A nanobody against a thioredoxin domain-containing protein

A tyrosine near the target's N-terminus marks this site, in a loop flanked by a stretch rich in lysines and more tyrosines. The target is a thioredoxin domain-containing protein from the Terrabacteria group, possibly a single domain of it, and the binder is a nanobody. Every structure and binding outcome here comes from computation rather than experiment.

Target sequence: MTEYPKKDFTTGRSIVLLYGGYQNNCNITLSMLYDIEKRHSNINFIKVNTSKYYKVKEKYQIHILPTILYFRDGNLIDKLKGPFNYHQIEQMIQRS

Starting nanobody: EVQLVESGGGLVQAGGSLRLSCVASGINLGDYGMAWYRQPPGNERDWVATIFRGDTDYADSVKGRFTVSRDNAKNTLYLQMNSLEPEDTATYYCWDVDYLIWGQGTLVTVSS

Computed backbone of the complex, before any changes:
């Protein structure tokens, strides 16, 4: 996964993990998303540290972390609030 | 209406220097994050540099040659590009990391 803003989510399909600086769940979530990324080479997987880039969280009105946002061509089309599992993420990808 | 307008692109010989500007309107840049990206001909848009509250970060390919800065009084982001190489040829875009908006781009061509 790429750390924001080293990759943007304005083109193509993007899975964007919003995370904070203090949660152990982030490691489990990152491991899960890393595995899923290997099966979806046509999707950009991006992580955003909302302790630093807090306005991204505000723009999409996200109050619970971690949260996954799913974008298509810069448009938010779905979101998953944590905790989540492999099935929920794969189902989100398939529904798009 | 929020807009970012890049300028300062042009043709320059290898080893030369160029300074790009990105003027913001409809927002104040303040201490918010800004970034430069570039799109080489026929390629994807690549991250170049970020400035956030005075902290800067650079892609390895431009480290030591490019400097990002801003002037809040002029509401302007800068990219100073030194020791330019032909592989620096691209359309350069500024990106507001918080408002999630692009400028229109400015073309830089570096001839060998």
């Amino acid at each position: 996964m790429t750390e924001y803003p080293k990759k943007d989510f304005t083109t193509g399909r993007s899975i964007v993990l919003l995370y904070g600086g203090y949660q152990n769940n982030c490691n489990i979530t990152l491991s899960m998303l890393y595995d899923i990324e290997k099966r979806h080479s046509n999707i950009n997987f991006i992580k955003v540290n909302t302790s630093k880039y807090y306005k991204v969280k505000e723009k999409y009105q996200i109050h619970i972390l971690p949260t996954i946002l799913y974008f298509r061509d810069g448009n938010l089309i779905d979101k998953l609030k944590g905790p989540f599992n492999y099935h929920q993420i794969e189902q989100m990808i398939q529904r798009s | 209406e929020v807009q970012l307008v890049e300028s300062g692109g042009g043709l320059v010989q290898a080893g030369g220097s160029l300074r790009l500007s990105c003027v913001a309107s409809g927002i104040n840049l303040g201490d918010y994050g800004m970034a430069w990206y570039r799109q080489p001909p026929g390629n994807e848009r690549d991250w170049v540099a970020t400035i956030f509250r005075g902290d800067t970060d650079y892609a390895d390919s431009v480290k030591g040659r490019f400097t990002v800065s801003r002037d809040n009084a002029k509401n302007t982001l800068y990219l100073q590009m030194n020791s330019l190489e032909p592989e620096d040829t691209a359309t350069y875009y500024c990106w507001d990391v918080d408002y999630l908006i692009w400028g229109q781009g400015t073309l830089v061509t570096v001839s060998s």

Numbering is sequential along each chain, not by an antibody scheme. Mutations are always in the nanobody, and target residues are labelled as such. Each design is built on and compared with the best so far, called the working design.

Design 1. T50->Y changes a CDR2 residue resting on target P5. V97->W changes a CDR3 residue that lies against target Y4, P5 and Y53 and hydrogen-bonds to Y4 through its backbone. The mutant should bind far less avidly than the starting nanobody. No reliable binding arrangement emerges. Two large rings may crowd target P5, though either could be responsible.

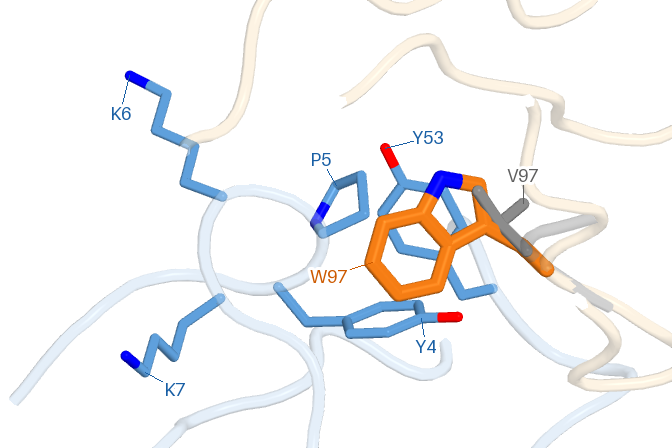
V97->W laid onto the earlier pose near target Y4, P5 and Y53, with the old side chain gray, the new one orange and target residues blue. Here and below, any dashes link polar atoms that lie close in one sampled model; the text goes by what most predictions agree on, which may be fewer bonds.

Design 2. L100->Q replaces a CDR3 leucine nestled against target F9, K59 and Y60. The predicted takeaway is that binding deteriorates sharply. The model cannot place the nanobody with confidence. In this version of the loop, the leucine's hydrophobic contact may be hard to spare.

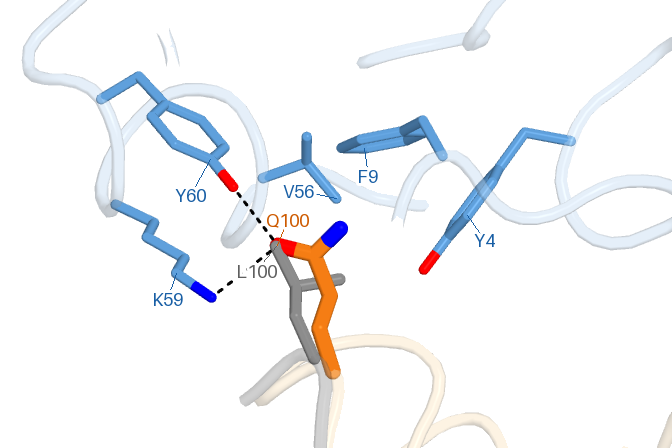
L100->Q beside target F9, K59 and Y60.

Design 3. R53->S shortens a CDR2 arginine that grazes target Y54, while Y99->N changes a CDR3 residue whose backbone hydrogen-bonds to target K59. For this variant, predicted binding improves, and it becomes the working design. S53 makes no lasting contact and N99 only brushes target K59, so the contacts do not explain the gain. Shedding a positive charge near so many lysines might help, but neither mutation is tested alone.

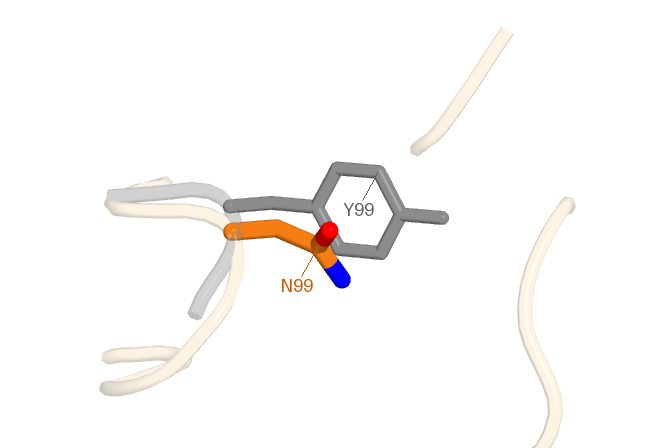
Y99->N, with no target residue close enough to be drawn.

Design 4. Y32->W enlarges a CDR1 residue that starts out against target K55. F52->L changes the CDR2 contact with target K52 and Y53, and V97->I lengthens the valine beside target Y4, P5 and Y53. Set against the working design, this variant is predicted to be a much weaker binder. No dependable complex results. Crowding at position 97 is one possibility, but the three effects cannot be separated.

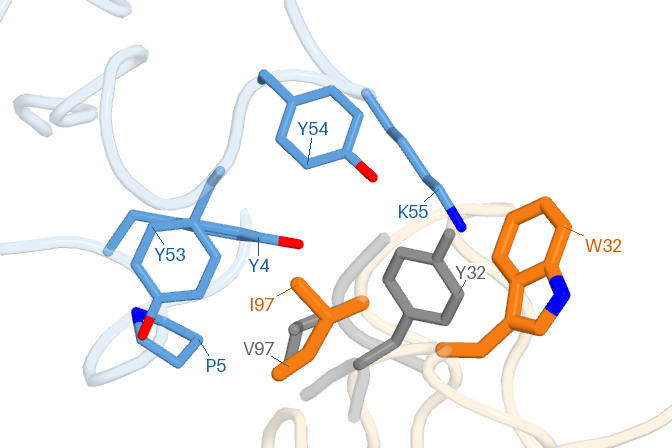
V97->I and Y32->W near target Y4, P5, Y53 and K55.

Design 5. F52->R puts a positive charge in place of the ring lying on target K52 and Y53. With this mutation, the modelled association seems to deteriorate. R52 still touches target Y53 and hydrogen-bonds to the backbone of target K52, while nanobody W95 loses its packing against target Y4. The new bond probably does not repay the lost nonpolar contact and the charge placed beside a lysine.

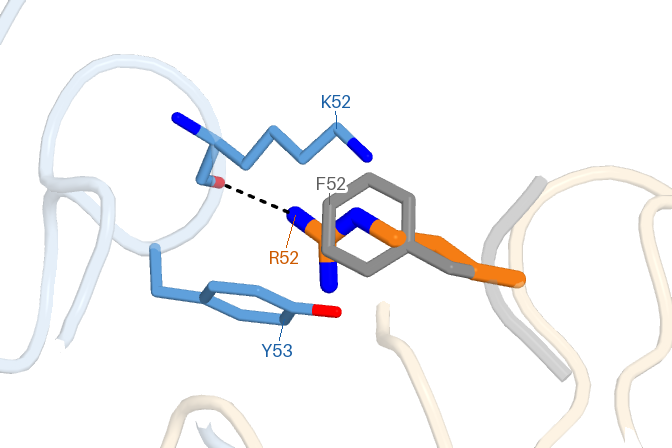
F52->R beside target K52 and Y53.

Design 6. W95->F shrinks a CDR3 residue that hydrogen-bonds to target Y4 and presses against both Y4 and target T10. The mutant should bind more avidly, and it is carried forward. F95 keeps only the T10 contact, and framework Y37 loses its hydrogen bond to the backbone of target D8. However, nanobody L100 now reaches target T10, and the backbone of nanobody D31 bonds to target K55. The smaller ring may let its neighbours settle closer.

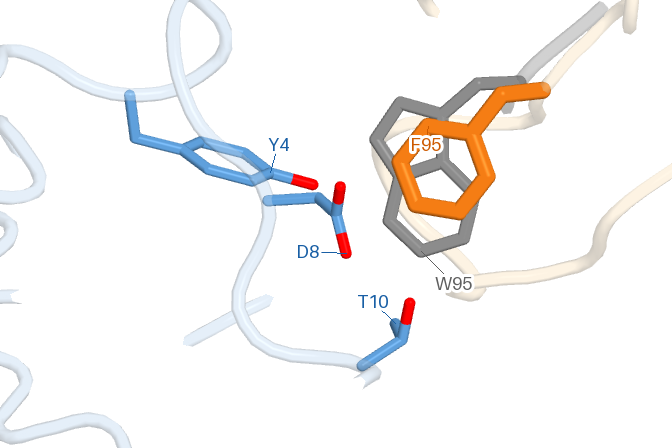
W95->F near target Y4, D8 and T10.

Design 7. F52->N makes the contact with target K52 and Y53 small and polar, and F95->W restores tryptophan beside target T10. The expected result is that binding deteriorates greatly. W95 and Y37 regain their hydrogen bonds, but L100 leaves target T10 and N52 scarcely reaches its partners. The recovered bonds apparently cannot offset the lost packing.

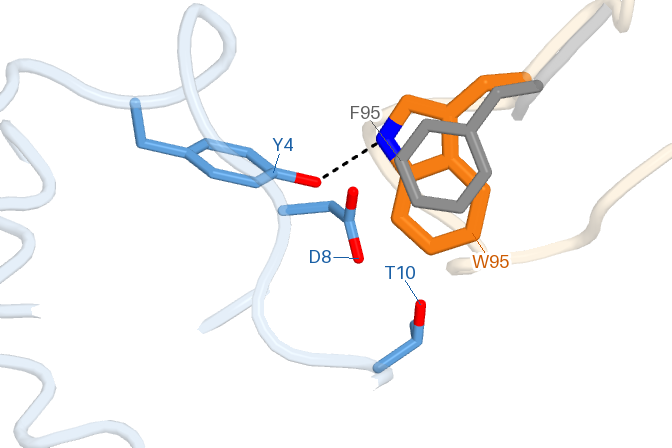
F95->W near target Y4, D8 and T10.

Design 8. F52->N and F95->W again replace the rings on target K52, Y53 and T10, now joined by Y32->V, where the tyrosine only skims target K55. For this variant, computed binding probably deteriorates. Contacts resemble those of design 7, with V32 also skimming target K55 and the D31 backbone bond lost. Poorer packing is again the likely cost, though the contacts do not explain why this drop is milder.

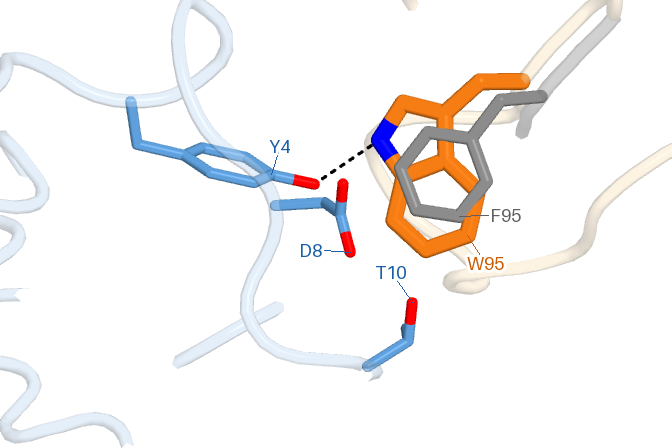
F95->W, one of three mutations, near target Y4, D8 and T10.

Design 9. L100->Q returns, with the leucine now touching target Y4, F9, T10, K59 and Y60. Set against the working design, the variant is a stronger predicted binder and takes its place. Q100 hydrogen-bonds to target Y4, K59 and Y60 while still lying against F9 and T10, and the backbone of nanobody N99 bonds to target K59. An amide suits a pocket lined with polar groups. The contrast with design 2 presumably reflects the intervening mutations at 53, 95 and 99. For instance, F95 may leave target Y4 free to take a new partner.

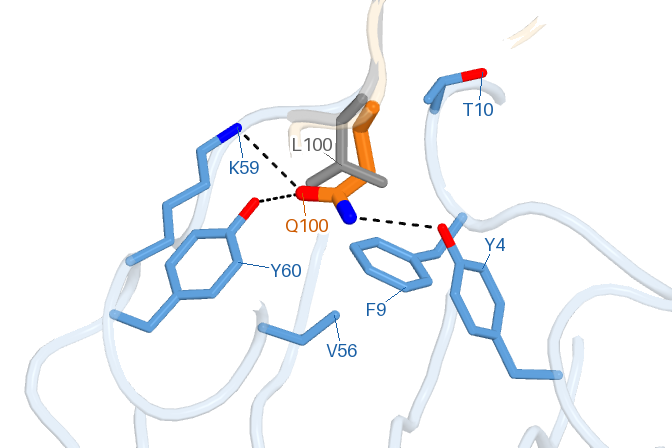
L100->Q among target Y4, F9, T10, K59 and Y60.

Design 10. V97->K replaces the valine tucked against target Y4, P5 and Y53. With this mutation, the predicted association seems to deteriorate severely. The model finds no convincing way to dock the nanobody. A long, charged side chain probably fits badly in a snug space bounded by rings.

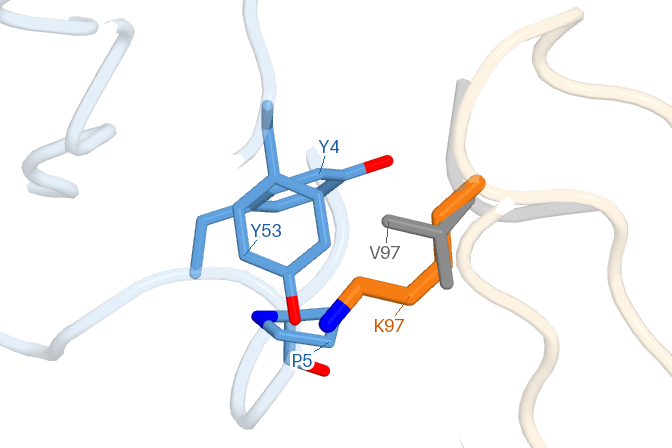
V97->K laid onto the earlier pose near target Y4, P5 and Y53.

Design 11. D98->W replaces a CDR3 aspartate lying against target K55. The mutant should bind much less avidly than the working design. W98 spreads over target Y53, Y54 and K55, and Y37 regains its bond to target D8, but nanobody D31 and Y32 lose their hold on target K55. The ring seems to displace CDR1, and it also removes a negative charge beside a lysine.

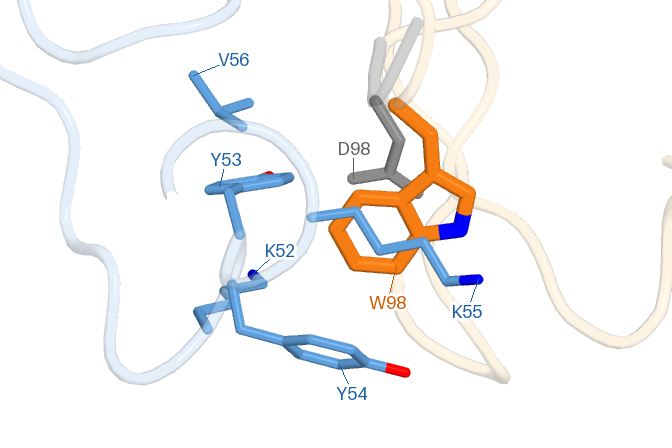
D98->W near target Y53, Y54 and K55.

Design 12. D98->Y changes the same contact with target K55, and Q100->Y replaces the glutamine bonded to target Y4, K59 and Y60. In the prediction, binding deteriorates steeply. No trustworthy arrangement is found. Another ring at 98 may repeat the trouble of design 11, and one at 100 may disrupt the hydrogen bonds, but their shares are unknown.

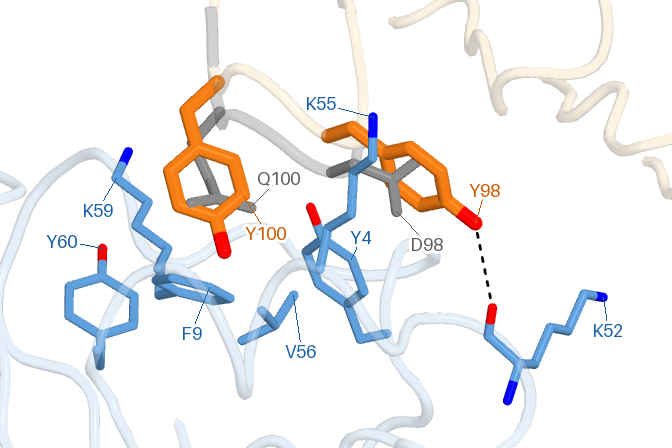
Q100->Y and D98->Y near target Y4, K55, K59 and Y60.

Design 13. T50->I swaps the threonine on target P5 for a larger, nonpolar residue. For this variant, predicted binding deteriorates by a wide margin. I50 still rests on target P5, so the contacts offer no explanation. The position may need threonine's small size or its hydroxyl.

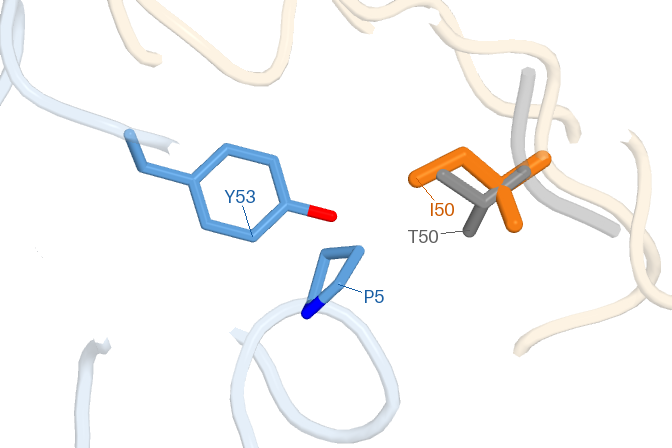
T50->I near target P5 and Y53.

Design 14. G33->A in CDR1 and D55->S in CDR2 change residues with no consistent target contact, while F52->I replaces the ring on target K52 and Y53. The variant is expected to be a stronger binder and becomes the working design. A33 now touches target Y53, I52 keeps both partners, and S55 stays clear of the target. Nanobody D57 loses its salt bridge to target K6. Closer nonpolar packing around target Y53 may outweigh that loss, although no single mutation can be credited.

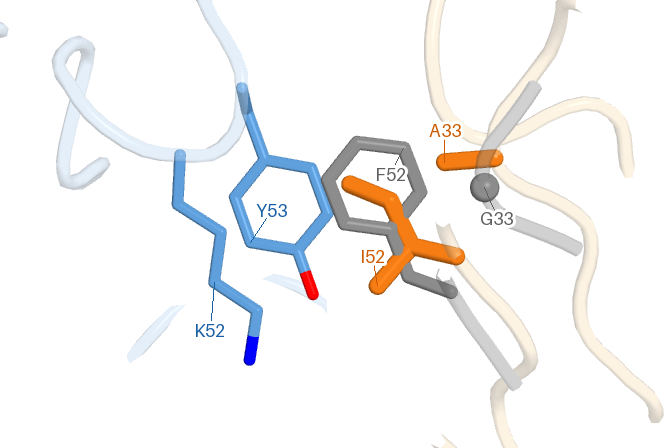
F52->I and G33->A beside target K52 and Y53.

Design 15. Y32->V, this time alone, removes the ring lying against target K55. With this mutation, the modelled association seems to hold, and the working design keeps its tyrosine. V32 hardly reaches target K55, which suggests that this side-chain contact contributes little.

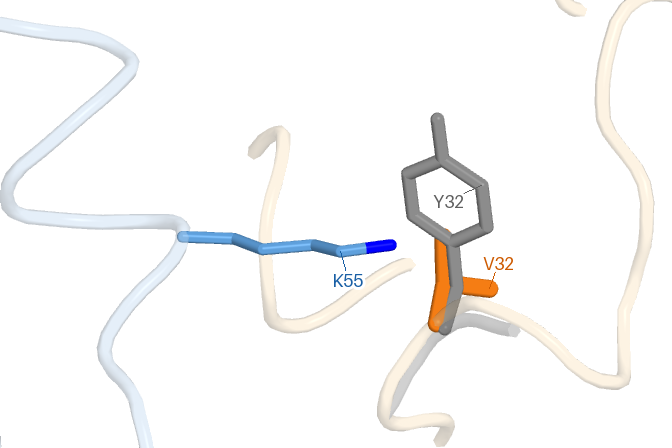
Y32->V beside target K55.

Design 16. F95->W enlarges the ring on target T10, and V97->L extends the residue against target Y4, P5 and Y53. The mutant should bind far less avidly than the working design. Its position on the target is left uncertain. Both mutations add bulk near target Y4, and either or both may overfill that space.

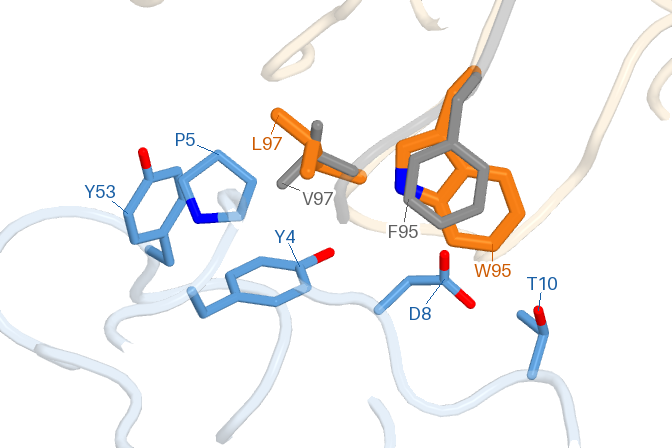
V97->L and F95->W near target Y4, P5, T10 and Y53.

The best overall is design 14, which carries G33->A, F52->I, R53->S, D55->S, W95->F, Y99->N and L100->Q. It is predicted to bind far better than the starting nanobody, with a confidently modelled interface.

Final nanobody: EVQLVESGGGLVQAGGSLRLSCVASGINLGDYAMAWYRQPPGNERDWVATIISGSTDYADSVKGRFTVSRDNAKNTLYLQMNSLEPEDTATYYCFDVDNQIWGQGTLVTVSS

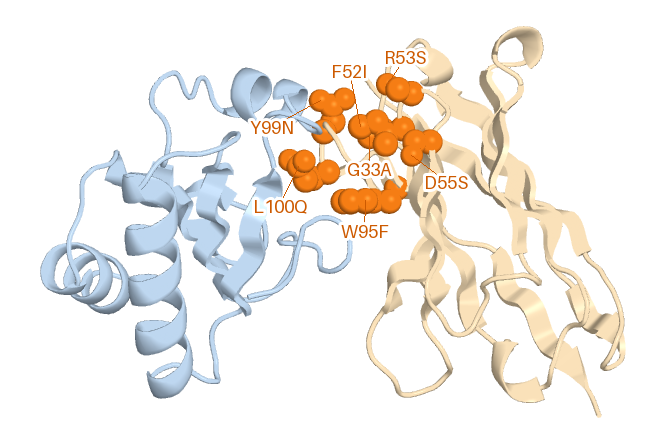
The final complex, with the target pale blue, the nanobody pale orange and side chains that differ from the start as orange spheres.

The predictions favor a close fit around target Y4, led by CDR3. Keep valine at 97, since every design with a larger residue there fares much worse. Prefer phenylalanine to tryptophan at 95 and, with S53, F95 and N99 in place, use glutamine at 100 to bond with target Y4, K59 and Y60. Keep the small, acidic D98 beside target K55 and threonine at 50 against target P5.

Target K52 and Y53 appear to suit a nonpolar residue at 52, either phenylalanine or isoleucine, the latter alongside A33. Position 32 tolerates valine. Framework Y37, E44, W47 and W102 hold the target's N-terminal loop, including a salt bridge from E44 to target K7, but go untested. The predictions argue against added bulk at 50, 97 and 98, positive charge at 52 or 97, and gaining a hydrogen bond at the expense of good packing.